Client: The target is glutaredoxin from Micrococcaceae: MALEVTVHTKDACGECVKTKNALNLRQVPHQTIHVADDQVEKIEQLRDIAEQMGVGATMPFVQVIDTTTGEAEQWFGHRPDKIVEHITTKRSRKQS

The starting nanobody, numbered sequentially like the target, is: EVQLVESGGGLVQAGGSLRLSCVASGIIRSLNVGAWYRQPPGNERDWVATILDILPAYADSVKGRFTVSRDNAKNTLYLQMNSLEPEDTATYYCWDQDNKIWGQGTLVTVSS

Structure prediction before any mutation:
Amino acid sequence: MALEVTVHTKDACGECVKTKNALNLRQVPHQTIHVADDQVEKIEQLRDIAEQMGVGATMPFVQVIDTTTGEAEQWFGHRPDKIVEHITTKRSRKQS
Amino acid sequence: EVQLVESGGGLVQAGGSLRLSCVASGIIRSLNVGAWYRQPPGNERDWVATILDILPAYADSVKGRFTVSRDNAKNTLYLQMNSLEPEDTATYYCWDQDNKIWGQGTLVTVSS
Repeated sequence: MALEVTVHTKDACGECVKTKNALNLRQVPHQTIHVADDQVEKIEQLRDIAEQMGVGATMPFVQVIDTTTGEAEQWFGHRPDKIVEHITTKRSRKQS
Repeated sequence: EVQLVESGGGLVQAGGSLRLSCVASGIIRSLNVGAWYRQPPGNERDWVATILDILPAYADSVKGRFTVSRDNAKNTLYLQMNSLEPEDTATYYCWDQDNKIWGQGTLVTVSS
């Protein structure tokens, strides 16, 4: 398996559900890491990452790495465009 | 302008440990997505490890032996290499995906 996909979620997160549904519809294996409300250090880390990226820390936080090349991408929020660009497109090339 | 400087390479006996450092210079964001690659003598450059801010990932051949980490305050990427084997002999390169730049490499030689 060439892609490792990780989805960080939180409680009561509609955008997290949308993202996981989009991945499941495309049969993309992924790991889910739930960030509980009491994980204060993890929440602050996510806020710091979003600030460094110049965006809001709106969950989910998605990370993708190609374990063949080491290329990596990450984003906050439900981003169908990013799923297509960094996950769906890469899987198509490897399956042809 | 961002520049990467690797250090920490050298000669070590099998079973030993080394810690590689990669320091990014410059004011621009650097090493938020950082990676280590290695090129064994006479072979192509292979991926070793990547850190995506808080999530490390590793090639199968180094899992459990190598640890990648980042010091945000120092713009420094580390590779802790334990239980080294002769097959780990290579020139190790730091890759800053944010800025798409390579370091010059540091040689690691593992003797039996």

Consultant: All structures and effects described here are a model's predictions, and real binding may differ.

Client: What happens with arginine in place of Thr50 and asparagine in place of Leu55, both in CDR2?

Consultant: This mutant scores below the starting design, which remains the template. The binder's Thr50 originally rests against the target's Ile65 and hydrogen-bonds to the backbone of Gly70, while Leu55 lies against target Thr6 and Gln63. The mutant cannot be placed reliably, so its contacts are unknown and neither swap can be singled out.

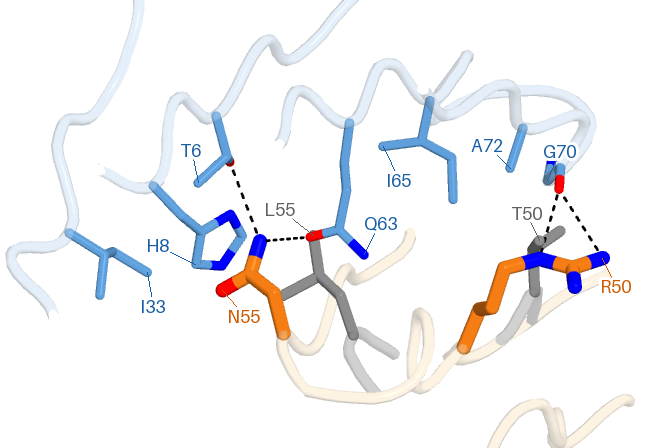
Arginine at 50 and asparagine at 55 near target Thr6, Gln63, Ile65 and Gly70, with old side chains gray, new ones orange and target residues blue. These views use one predicted model apiece and draw its polar contacts as dashes; a bond that most other predictions lack is treated as absent in the text.

Client: And valine in place of Arg29, in CDR1?

Consultant: Predicted affinity is essentially unchanged, and the template stays. Arginine touches the target's Gln52 and hydrogen-bonds to its backbone, whereas valine finds no lasting partner. That bond apparently contributes little, perhaps because water competes for it.

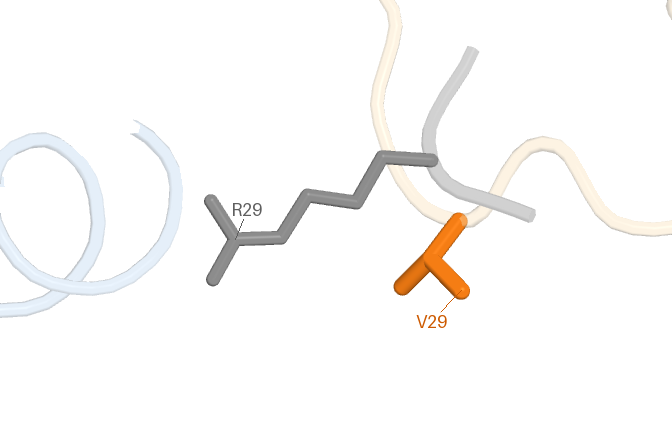
Valine in place of Arg29, with the old binder laid onto the new pose and no target residue close enough to draw.

Client: What about isoleucine in place of Arg29, with valine in place of Thr50?

Consultant: The pair is predicted to be harmful and is dropped. No dependable binding arrangement emerges. Since position 29 tolerates the similar valine, suspicion falls on the swap at 50: valine has threonine's shape but lacks a hydroxyl to offer the backbone of target Gly70.

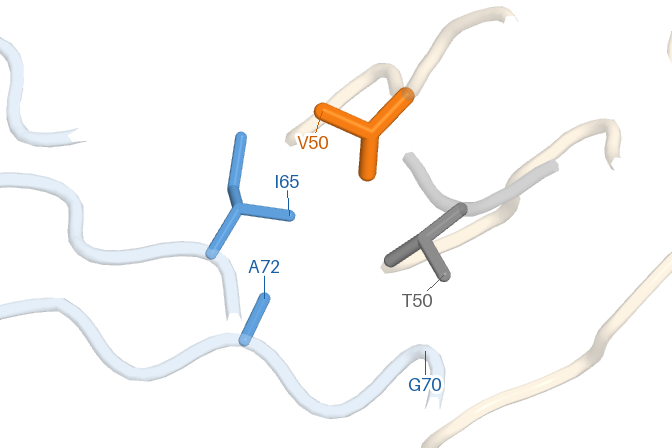
Valine in place of Thr50, beside target Ile65, Gly70 and Ala72.

Client: How does CDR1 respond to histidine in place of Asn32 and threonine in place of Val33?

Consultant: The modelled interface improves, and this mutant becomes the template. Asn32 only grazes the target's Gln52, but histidine meets Met53 on the same helix and hydrogen-bonds to Gln74 on a strand. Position 33 stays marginal, brushing target Ala72. The binder's Leu52 and Leu55 gain contacts, while Arg29, Tyr37 and Trp47 lose some. A ring against methionine is a plausible source of the gain, though the swaps are not separated.

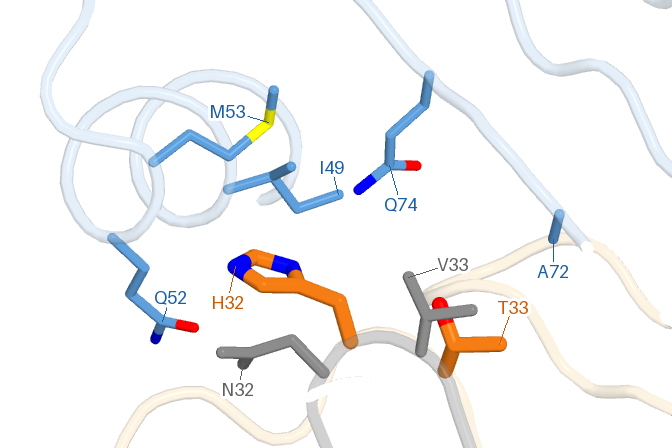
Histidine at 32 and threonine at 33, with target Gln52, Met53, Ala72 and Gln74.

Client: Suppose we put methionine in place of Leu31 and phenylalanine in place of Leu55?

Consultant: Together they are predicted to be harmless but no help, so the template is unchanged. Neither side chain at 31 holds a contact with the target. Phenylalanine keeps target Gln63 and trades Ile65 for His8, while the binder's His32 and Leu52 lose their hydrogen bonds to Gln74 and Gln63. Gains and losses may simply cancel.

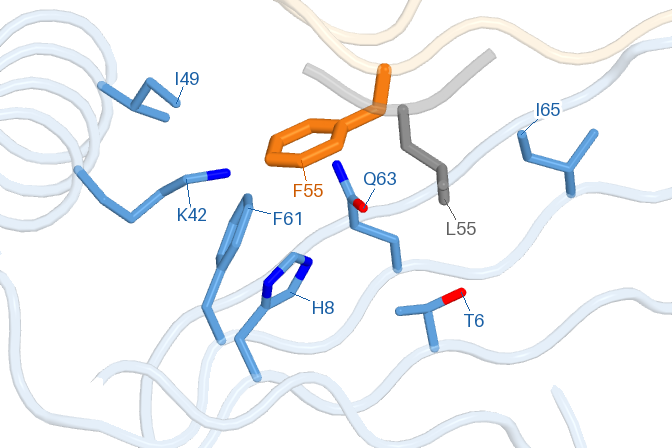
Phenylalanine in place of Leu55, among target Thr6, His8, Gln63 and Ile65.

Client: What does proline in place of Ser30 do?

Consultant: Predicted affinity increases, making this the new template. Serine only skims the target's Gln52, whereas the proline ring settles against it. Proline also restricts the backbone and may steady CDR1. The binder's His32 loses its hydrogen bond to target Gln74, so that bond looks dispensable.

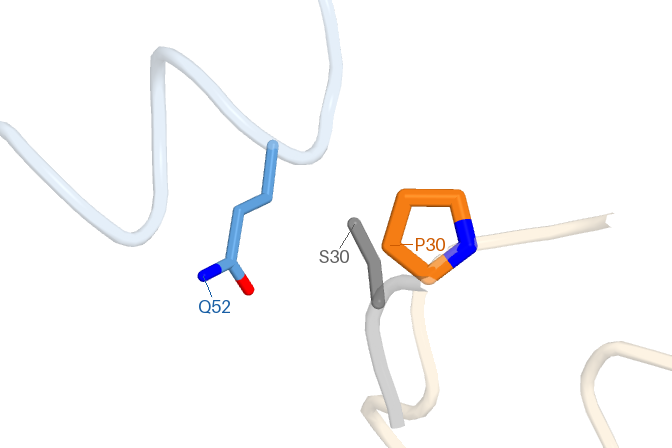
Proline in place of Ser30, next to target Gln52.

Client: How about asparagine in place of both His32 and Asp53?

Consultant: The modelled interface deteriorates, and we keep the template. Histidine lies against the target's Gln52 and Met53, while asparagine offers only a hydrogen bond to Gln52. At binder position 53, asparagine preserves both the Ile49 contact and the bond to Gln74. The visible loss is the ring's packing, but removing aspartate's charge could also matter.

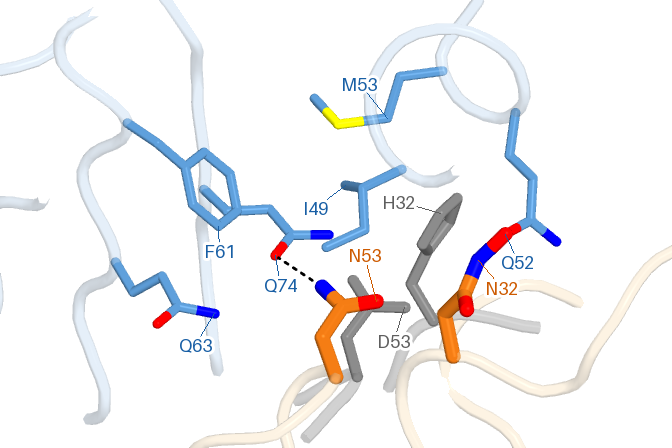
Asparagine at 32 and 53, with target Ile49, Gln52, Met53 and Gln74.

Client: And asparagine in place of Leu55 on its own?

Consultant: It scores far below the template and is discarded. Leucine covers the target's Gln63 and Ile65. Asparagine hydrogen-bonds to Thr6 and Gln63 but leaves Ile65, which the binder's Trp47 and Thr50 now touch. The binder's Pro30 and Leu52 also lose contacts. I infer that new hydrogen bonds cannot make up for nonpolar surface spread across these strands.

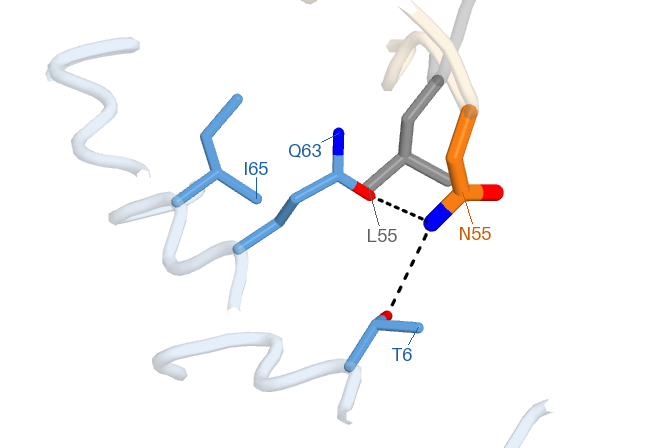
Asparagine in place of Leu55, facing target Thr6, Gln63 and Ile65.

Client: What follows from histidine in place of Asp53 and aspartate in place of Ile54?

Consultant: Predicted affinity decreases sharply, so neither is kept. Histidine stays against the target's Ile49 but forfeits the bond to Gln74. Ile54 lightly touches target Lys42 and Gln45, and aspartate there hydrogen-bonds to Gln45. Meanwhile the binder's His32 leaves Met53 and bonds to Gln52. Those losses, or a charge moved beside the helix, could be responsible.

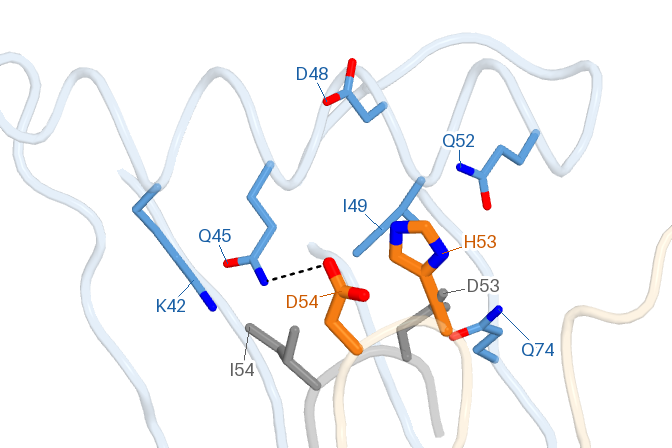
Histidine at 53 and aspartate at 54, with target Lys42, Gln45, Ile49 and Gln74.

Client: Next, serine in place of Pro30 and lysine in place of Leu55?

Consultant: This combination is predicted to be very harmful, and the template stands. Serine gives up proline's contact with the target's Gln52. Lysine leaves target Gln63 and Ile65 to hydrogen-bond with Gln31, and the binder's Leu52 loses its backbone bond to Gln63. Undoing the helpful proline probably costs something, so lysine cannot take all the blame.

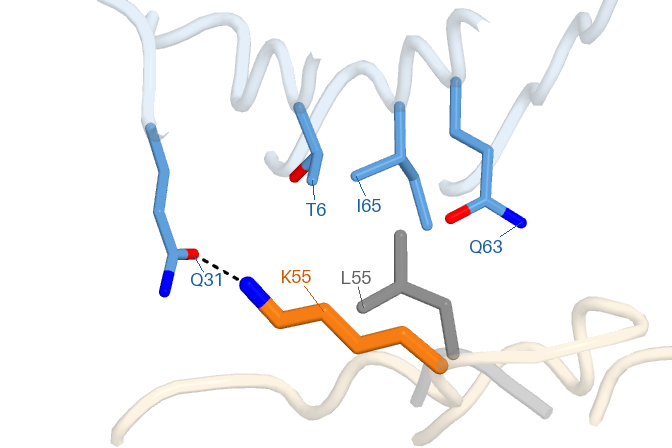
Lysine in place of Leu55, with target Thr6, Gln31, Gln63 and Ile65.

Client: What of valine in place of His32 and tryptophan in place of Ala57?

Consultant: The mutant falls far below the template and is set aside. Valine loses the target's Met53 and hardly reaches Gln52 or Gln74. Tryptophan adds Gln63 to alanine's contact with Ile65, but the binder shifts: Leu52 loses Ile65 and its backbone bond to Gln63, and Asp53 loses Gln74. The bulky ring may be displacing CDR2, although valine could share the cost.

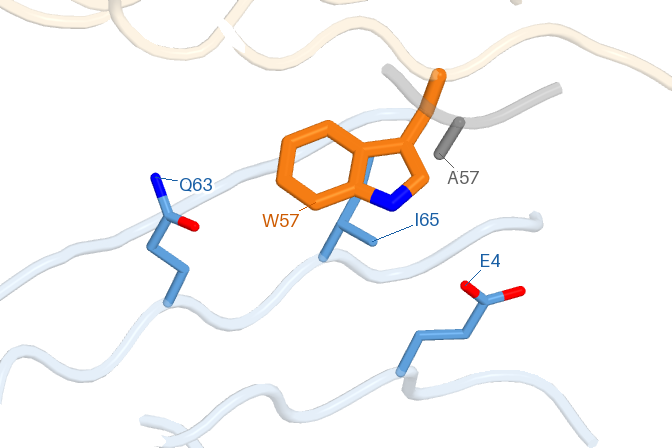
Tryptophan in place of Ala57, near target Glu4, Gln63 and Ile65.

Client: And isoleucine in place of Leu55?

Consultant: Predicted affinity decreases steeply, so leucine stays. Isoleucine touches the target's Gln63 but no longer Ile65. It branches closer to the backbone, which may spoil the fit, so hydrophobicity alone seems insufficient. The lost contact does not fully explain the drop, since the phenylalanine mutant also leaves Ile65 and holds its ground.

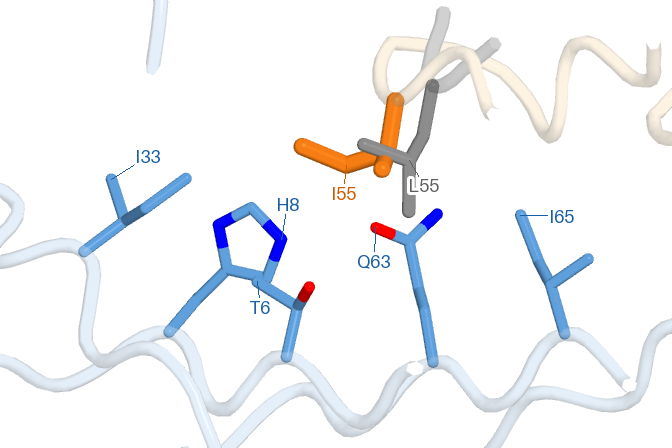
Isoleucine in place of Leu55, near target Thr6, His8, Gln63 and Ile65.

Client: How does methionine in place of Leu31 fare with valine in place of Leu52?

Consultant: It scores above the template and replaces it. Position 31 still has no stable partner. Valine keeps the backbone hydrogen bond to the target's Gln63 and the contacts with Ile65, Ala72 and Gln74, shedding only the packing against Gln63. Valine favors extended backbones and may sit more comfortably along the strand, but the contacts show no clear reason for the gain.

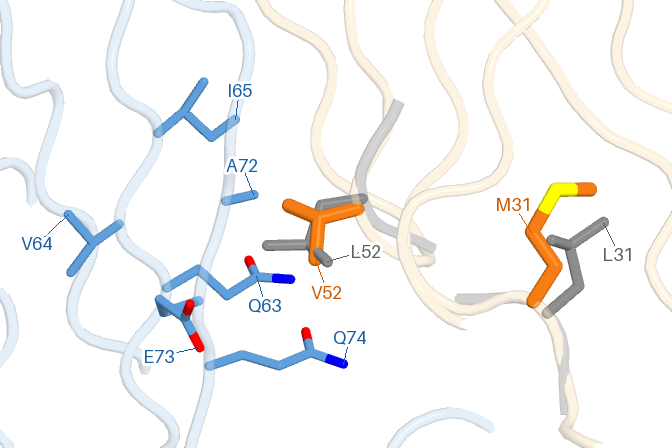
Valine at 52 and methionine at 31, with target Gln63, Ile65, Ala72 and Gln74.

Client: What about tyrosine in place of His32 and asparagine in place of Asp53?

Consultant: The modelled interface deteriorates badly, and both are left behind. Tyrosine lies against the target's Gln74 instead of Gln52 and Met53, so a larger ring does not seem to do histidine's job. Asparagine again retains Ile49 and the Gln74 bond. Both mutants with this asparagine also replace His32, so its own effect remains unknown.

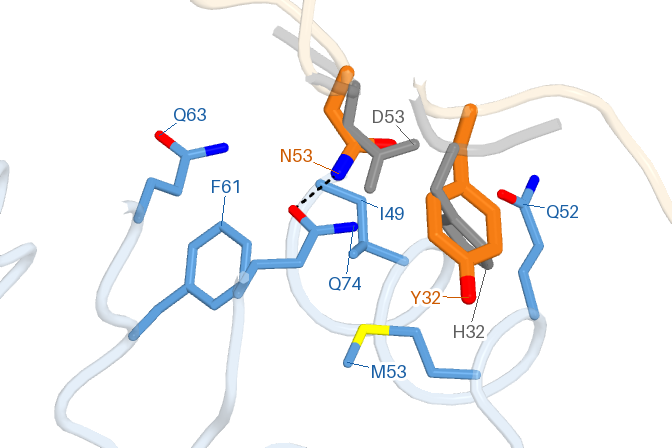
Tyrosine at 32 and asparagine at 53, with target Ile49, Gln52, Met53 and Gln74.

Client: And lysine in place of Leu55 with threonine in place of Pro56?

Consultant: The pair is predicted to be helpful and goes into the template. This time lysine keeps leucine's contacts with the target's Gln63 and Ile65, extends over Glu4 and Thr6, and hydrogen-bonds to Thr6. Its hydrocarbon stretch can pack while its positive charge may suit Glu4. Threonine, like proline, is at the fringe. The binder's Ile54 gains His8 and Gln45, and Thr33 gains Ala72. Removing Pro56 may free the loop to seat lysine, though Pro30, Met31 and Val52 also differ from the earlier lysine mutant.

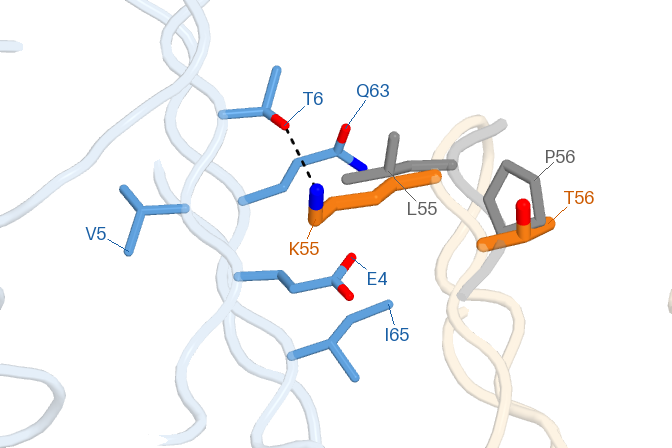
Lysine at 55 and threonine at 56, with target Glu4, Thr6, Gln63 and Ile65.

Client: What happens with leucine in place of Thr50 and proline in place of Asp53?

Consultant: Predicted affinity decreases greatly, and the template is retained. Leucine touches the target's Ile65 and Ala72 but loses the bond to Gly70. Proline keeps Ile49 and contacts Gln74 without aspartate's hydrogen bond. Its backbone bonds to Gln63, while the binder's Val52 loses both that bond and Ile65. Either swap could be disturbing how CDR2 lines up with the strands.

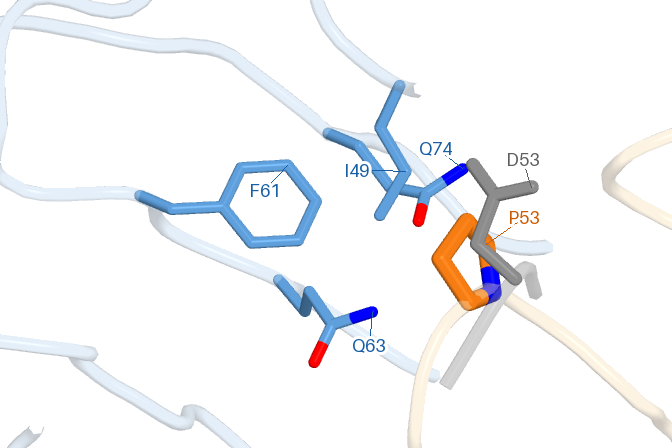
Proline in place of Asp53, with target Ile49, Phe61, Gln63 and Gln74.

Client: Which design comes out best?

Consultant: The template carrying Pro30, Met31, His32, Thr33, Val52, Lys55 and Thr56. It scores far above the start and has a confidently modelled interface. Its sequence is: EVQLVESGGGLVQAGGSLRLSCVASGIIRPMHTGAWYRQPPGNERDWVATIVDIKTAYADSVKGRFTVSRDNAKNTLYLQMNSLEPEDTATYYCWDQDNKIWGQGTLVTVSS

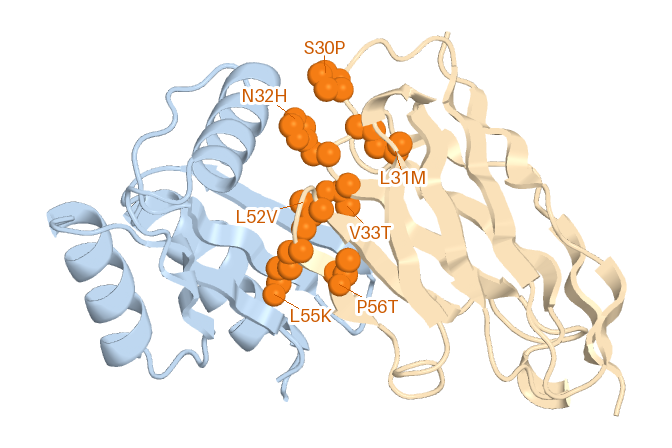
The whole final complex, with the target pale blue, the binder pale orange and side chains that differ from the start as orange spheres.

Client: So what does this target want from a binder?

Consultant: The predictions favor a CDR2 fitted closely to the target's strands around Gln63, Ile65 and Gln74. That means threonine at 50 bonding to Gly70, compact valine at 52 with its backbone bonded to Gln63, aspartate at 53 bonding to Gln74, and small alanine at 57. Nonpolar Ile54 meets target His8, Gln45, Ile49 and Phe61. Position 55 needs a side chain that lies across the strands: leucine serves, phenylalanine appears tolerated, and lysine does well in the design with Thr56.

In CDR1, proline at 30 against target Gln52 and histidine at 32 against Gln52 and Met53 are favored, while positions 29 and 31 seem permissive. The binder's Tyr37, Trp47 and Gln97 complete the interface along target Thr67 to Ala72, though no swap tests them.

The clearest things to avoid are asparagine and isoleucine at 55. Replacing Thr50, Asp53 or a histidine at 32, or introducing aspartate at 54 or tryptophan at 57, also looks unfavorable, on evidence from paired swaps only. Extra hydrogen bonds are not predicted to help when they come at the expense of close packing.